A nanobody against 5-hydroxyisourate hydrolase

The target, 5-hydroxyisourate hydrolase from Actinomycetes: MPHLTTHVLDAGSGRPAAGVGVTLRTAAGEVLATGETDADGRTGLGPDVLPRGDLELRFDTGAYHRASGTPTFHPYVVVAFSVTGTGHLHVPLLLSPFAYSTYRGS

The starting nanobody, numbered sequentially along its chain: QVQLAESGGGLVQPGGSLRLSCSASGGISKIIYDGWYRQAPGKQRELVASIFLLPNYATNYADSVKGRFTISRDNVEKRVYLEMNNLKPEDTAVYYCNALLDDRFYWGQGTQVTVSS

Structure prediction before any mutation:
């Protein structure tokens, strides 16, 4: 099971956001993984053990909205988070065209 | 199983008011987002108003309803409300409530709002 999972939820439609490109990087810019959300808006990313330190999860939300012709303020979203242990991390994104929310998931 | 139920729809004249209510039942844990959506005949379902509870209450409204509609939530009763004032014929639609809990969206069955003279 991947150490990192994410879930993109489209508040504009009230449904999971499928097909969102996701990139996991270190603070120094090294790409650790890429993926795409599935039909349920989910994906797991990265090596089985993430490096300690600060990482970034980039969501290609602009491309997602362009595919449906939906105007958006956000060309993409980056969520930074810290890895301090070995437990599973879940980083959800609640996405709207002109707003987003994230929080530490379970 | 979580279930959402809308109430408060009906027929009203232009300029009138309605209050929609949405209740949640069936093993309810923490609800972190509530939304009201509507769908008029021949149109796509659209977000009307939403309220996100974390870390603080944040509300959002479609431009077409700003200043006329107000979303609110009763956390004790697990109910979300939509106060609709100064209603117009273009507000005619089936209104659905939606909630995000346990990492999933849940939908109600809808309640009809008709604004006609």

Every structure and outcome here comes from computational prediction, and none was measured in an assay.

The first variant, D103->N in the binder's CDR3, was predicted to be severely damaging. The aspartate had rested against target H7, hydrogen-bonded to it and formed a salt bridge with target R42. With asparagine, the nanobody could not be placed reliably. The amide is nearly the same size as the carboxylate but neutral, which suggested that this polar patch prefers an acid.

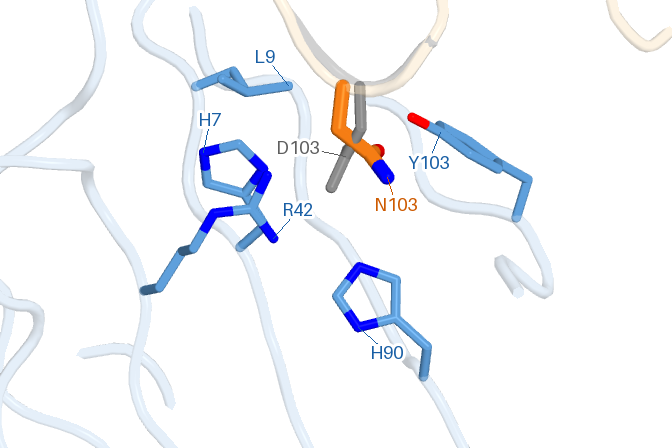
D103->N near target H7, R42 and H90, with the old side chain gray, the new one orange and target residues blue. Here and below, any dashes link polar atoms that lie close in one sampled model; the text counts only contacts that most of the models share.

For Y33->I in CDR1, the predicted effect was strongly negative. The tyrosine had lain against target A11 and L94, and without it no dependable binding geometry emerged. Isoleucine is hydrophobic too, but it is shorter, branched and has no hydroxyl, so greasiness alone was apparently not enough here.

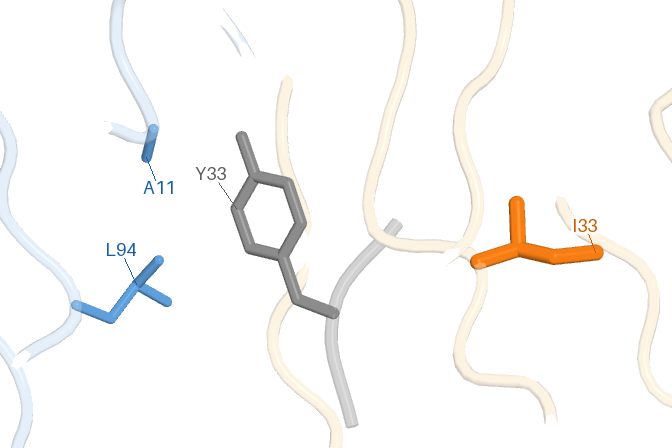
Y33->I, overlaid on the earlier pose, beside target A11 and L94.

Y33->F + F105->R was expected to give a much weaker binder, and its placement was uncertain. Position 33 kept its ring but lost its hydroxyl. In CDR3, F105 had covered target L9, D10, G14 and R15, and arginine would bring a positive charge to a leucine and another arginine. That seems a poor match, although the two swaps could not be judged separately.

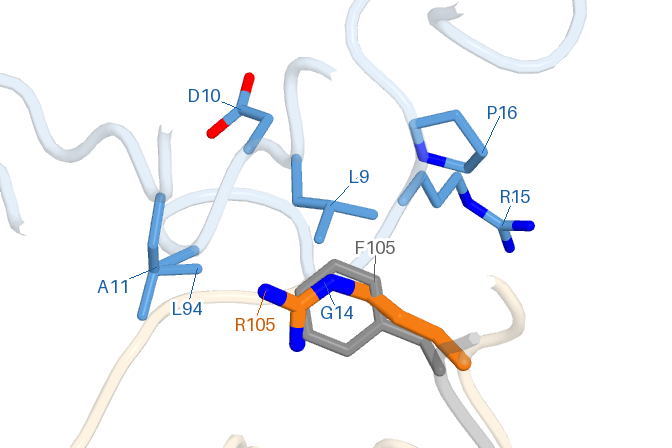
F105->R, overlaid on the earlier pose, near target L9, D10, G14 and R15.

Y33->T + N98->H was also predicted to be highly damaging, leaving no trustworthy model of the complex. Threonine is too short to replace the ring against target A11 and L94. Binder N98, at the base of CDR3, had only grazed target G14, so the tyrosine was the likelier loss, though the bulkier histidine may have contributed.

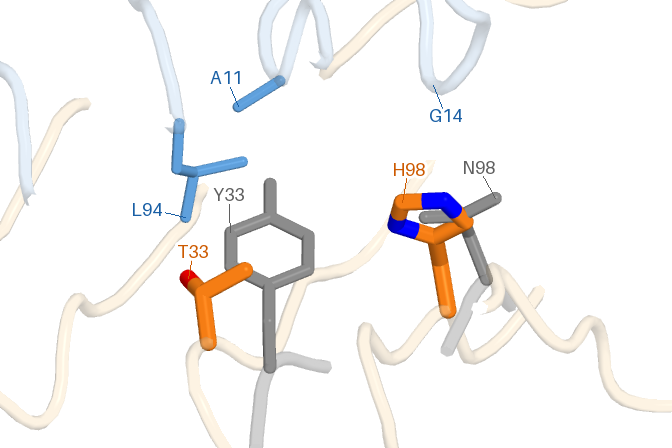
Y33->T + N98->H with target A11, G14 and L94.

The predicted effect of F52->L + L100->M + D103->E + F105->P was negative. In CDR2, F52 had touched target L94 and S101, while L100 in CDR3 had met target L9 and L94. The variant disturbed these contacts along with the acid at target H7 and the ring over target L9, and it had no settled orientation. Proline could also have bent CDR3, but no single swap could be blamed.

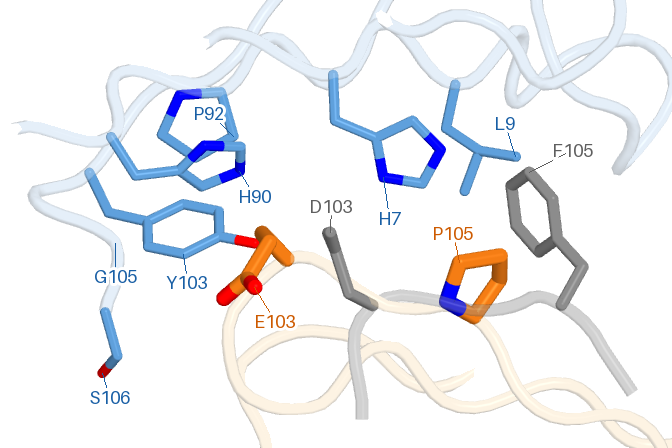
D103->E and F105->P near target H7, L9, H90 and P92.

On its own, F105->E was expected to make a far weaker binder. The ring's contacts with target L9, D10, G14 and R15 gave way to an unresolved interface. Glutamate might have paired with target R15, but it would also sit near acidic D10 and cover L9 poorly. The site appeared to value a flat, nonpolar surface over a possible ion pair.

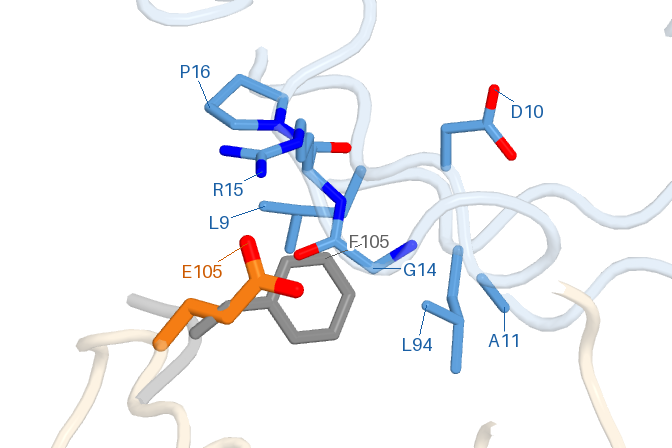
F105->E, overlaid on the earlier pose, near target L9, D10, G14 and R15.

Y33->T + L100->Q + D103->N had a strongly negative predicted effect, again without a credible placement. It removed the ring at target A11, put a polar amide against target L9 and L94, and neutralized the acid facing target H7 and R42. Since D103->N alone had been so costly, this said little about glutamine at position 100.

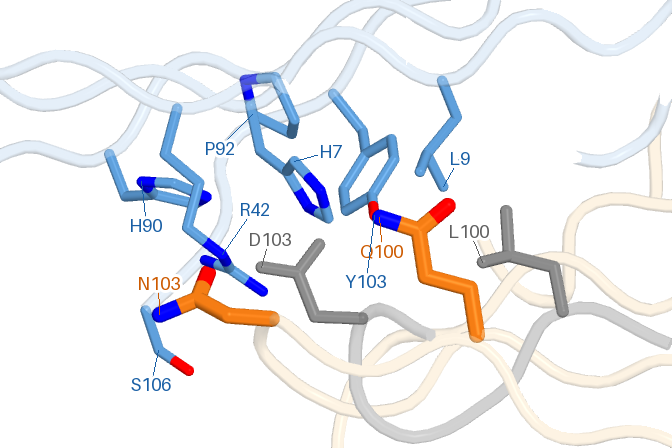
D103->N and L100->Q near target H7, L9, R42 and P92.

F52->N was predicted to be advantageous, and this variant replaced the starting design as the incumbent. The phenylalanine had leaned on target L94 and S101, whereas asparagine hydrogen-bonded to S101. Nearby, binder L54 gained a backbone hydrogen bond to that serine and a contact with target Y103, and binder D103 added a backbone hydrogen bond to target R42. A smaller, polar residue probably suited the serine and let CDR2 settle closer.

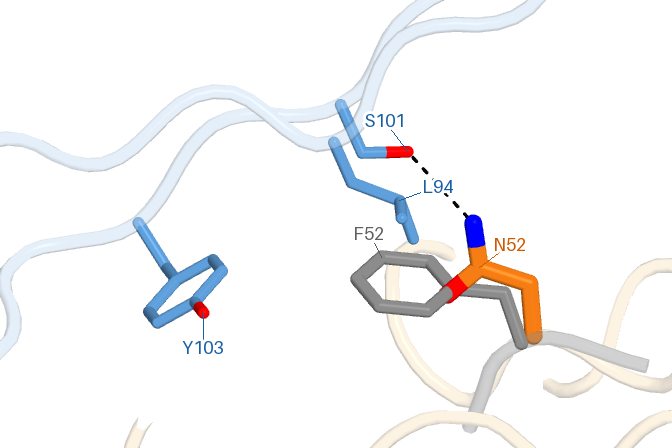
F52->N with target L94, S101 and Y103.

Against the new incumbent, Y33->N + N52->H + F105->M was predicted to be very damaging. No reliable complex remained once the rings at binder positions 33 and 105, both touching target L94 in the incumbent, were gone and the asparagine bonded to target S101 was replaced. Methionine is nonpolar but lacks a flat face, and histidine has a different bonding geometry from asparagine. Any of the swaps could have mattered.

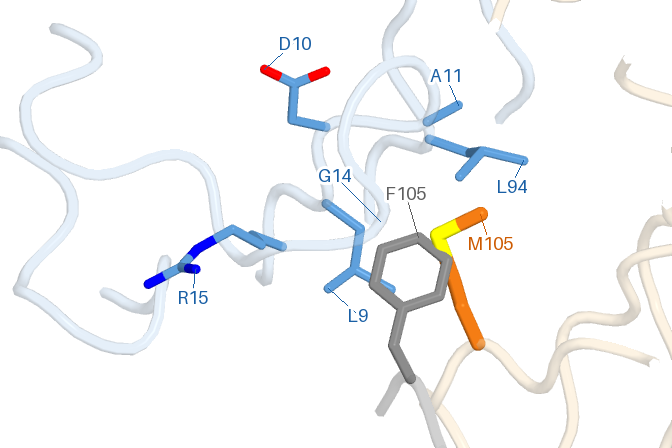
F105->M near target L9, G14, R15 and L94.

I32->R in CDR1 was expected to yield a weaker binder. Arginine lay against target Y103 as isoleucine had, so the differences appeared elsewhere. Binder D103 gained a hydrogen bond to target Y103 but lost one to target H7, and binder L54 lost its backbone bond to target S101. Framework R45 no longer sat near the like charge of target R15, but that relief apparently did not repay the lost bonds.

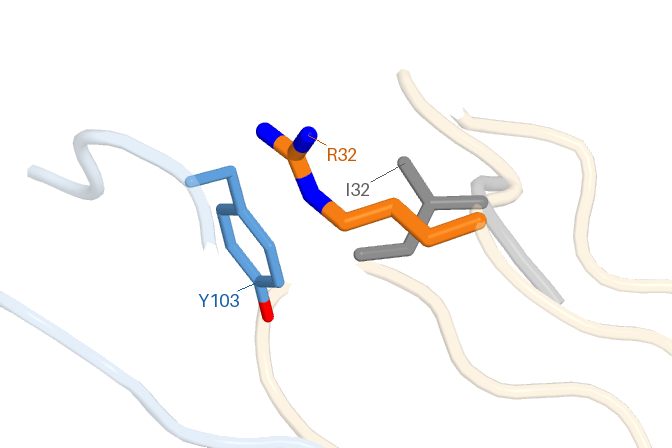
I32->R beside target Y103.

For I32->R + L54->I + D103->E + R104->T, the predicted effect was positive, and all four swaps passed into the incumbent. Binder R32 stayed against target Y103, while I54 only brushed target S101, giving up the leucine's backbone bond and its contact with target Y103. Binder T104 made no lasting contact where arginine had skimmed target R42. Binder E103 lost the salt bridge to R42, but kept hydrogen bonds to target H7 and H90 and lay along H7, L9, H90 and P92. The longer acid may have fitted this patch better, though it was not isolated. Evidently the salt bridge was dispensable, and a swap unfavorable alone could belong to a favorable set.

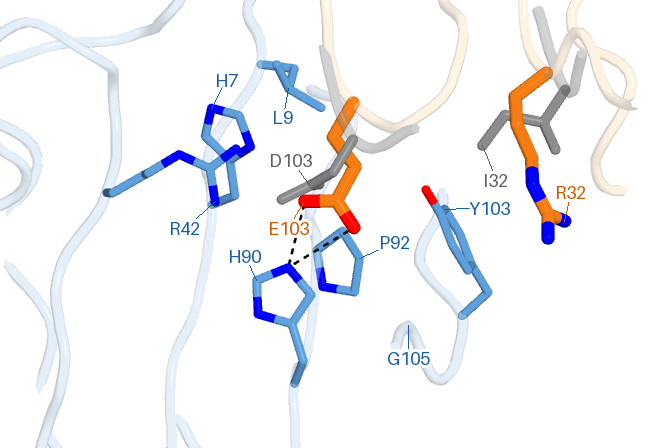
D103->E and I32->R near target H7, H90, P92 and Y103.

S29->G in CDR1 + N56->G in CDR2 was predicted to be severely damaging, with no convincing fit to the target. Neither original residue had made a steady contact, so the contacts did not explain the result. Glycine loosens a backbone, and one or both loops may have lost a useful shape.

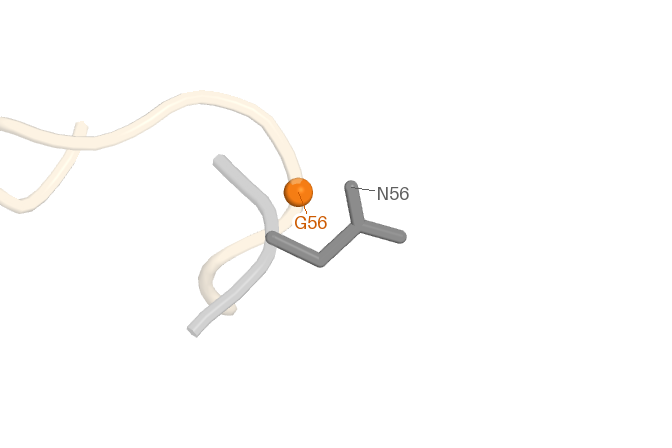
N56->G, overlaid on the earlier pose, with no target residue close enough to draw.

L53->Y + N56->G + L101->I was expected to be a stronger binder and became the incumbent. None of these CDR2 and CDR3 positions touched the target consistently, before or after, so any benefit was presumably indirect, perhaps through loop shape. Glycine at position 56 was acceptable in this company, which cast suspicion on S29->G, or on the pairing, in the previous variant.

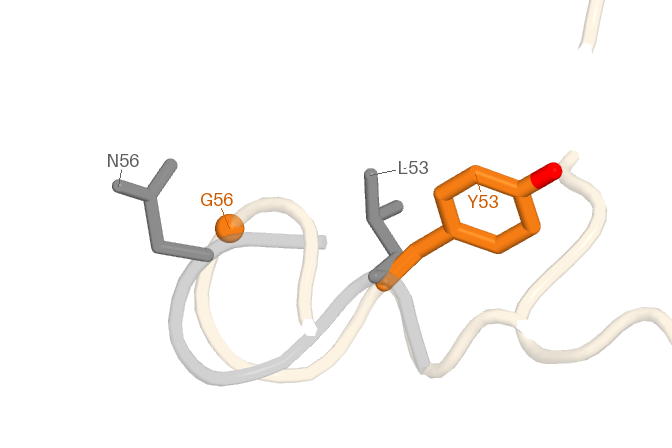
L53->Y and N56->G, with no target residue close enough to draw.

The swap L100->Y had a strongly negative predicted effect. Leucine had contacted both target L9 and L94. Tyrosine kept L9 and hydrogen-bonded to target Y103, but lost L94, and binder E103 lost its own contact with L9. The larger ring probably fitted poorly among the leucines, at a cost the new bond could not offset.

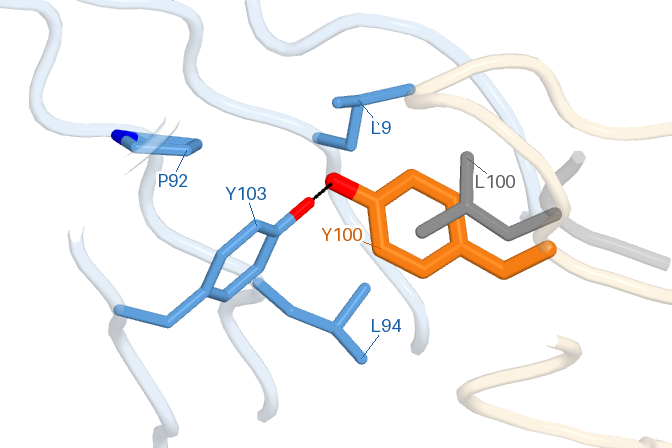
L100->Y among target L9, P92, L94 and Y103.

N98->T + F105->W was expected to be a much weaker binder. Threonine gave up a faint contact with target G14. Tryptophan kept the phenylalanine's partners, extended to target A11 and L94 and hydrogen-bonded to the backbone of target R15, while framework Y37 gained a contact with target S13. These added contacts did not explain the decline. The indole may have been too bulky, or binder N98 may have supported CDR3.

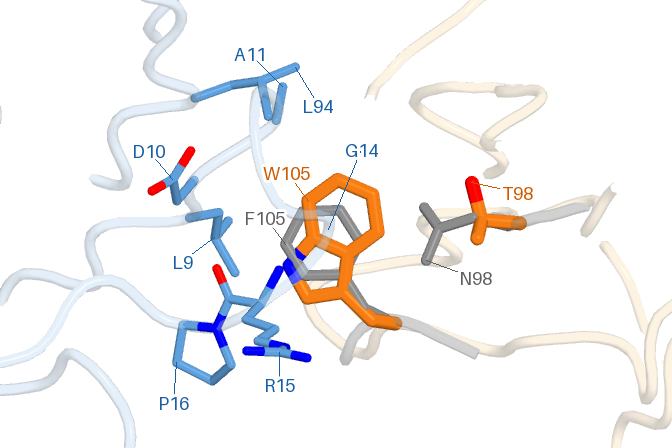
F105->W + N98->T near target L9, A11, G14, R15 and L94.

D34->E in CDR1 + A58->R in CDR2 was predicted to be advantageous, and both swaps were kept. Position 34 had no steady target contact with either acid. Alanine 58 had none either, but the long arginine reached target S101 and hydrogen-bonded to it. That bond was a plausible source of the gain, although the swaps were not tried apart.

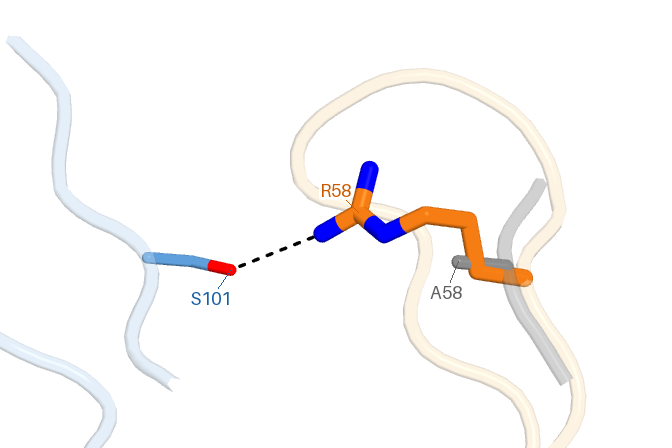
A58->R with target S101.

This last incumbent was the best design overall, with a confidently modelled interface, and was expected to be a far stronger binder than the start. It carried I32->R + D34->E + F52->N + L53->Y + L54->I + N56->G + A58->R + L101->I + D103->E + R104->T.

Its sequence: QVQLAESGGGLVQPGGSLRLSCSASGGISKIRYEGWYRQAPGKQRELVASINYIPGYRTNYADSVKGRFTISRDNVEKRVYLEMNNLKPEDTAVYYCNALIDETFYWGQGTQVTVSS

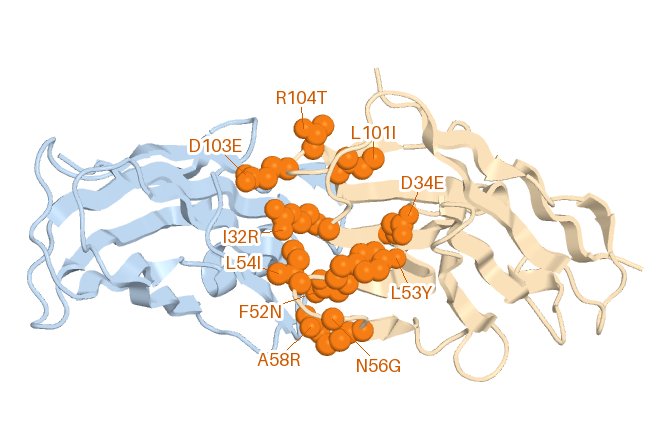
The final complex, with the target pale blue, the binder pale orange and side chains that differ from the start as orange spheres.

For this target, the predictions favor a nonpolar core with polar partners on either side. The core keeps binder Y33 against target A11 and L94, with a hydrogen bond to the A11 backbone in the final model, L100 against target L9, and F105 over target L9, D10, G14 and R15. Framework Y37 and W107, never varied, bond to the backbone of the target's A11 to G14 stretch. On one side, the predictions favor an acid at binder position 103, finally glutamate, facing target H7 and H90. On the other, they favor hydrogen-bond partners for target S101, most clearly binder N52 and possibly R58, with binder I54 and R32 resting against target Y103.

The predictions disfavor neutralizing position 103, shrinking Y33, putting a charge in place of F105 and enlarging L100 to tyrosine. Tryptophan at 105 and glycine at 29 also warrant caution, though each was tried only alongside another swap. Extra contacts did not ensure a better predicted binder, and loop residues away from the target could still change the outcome.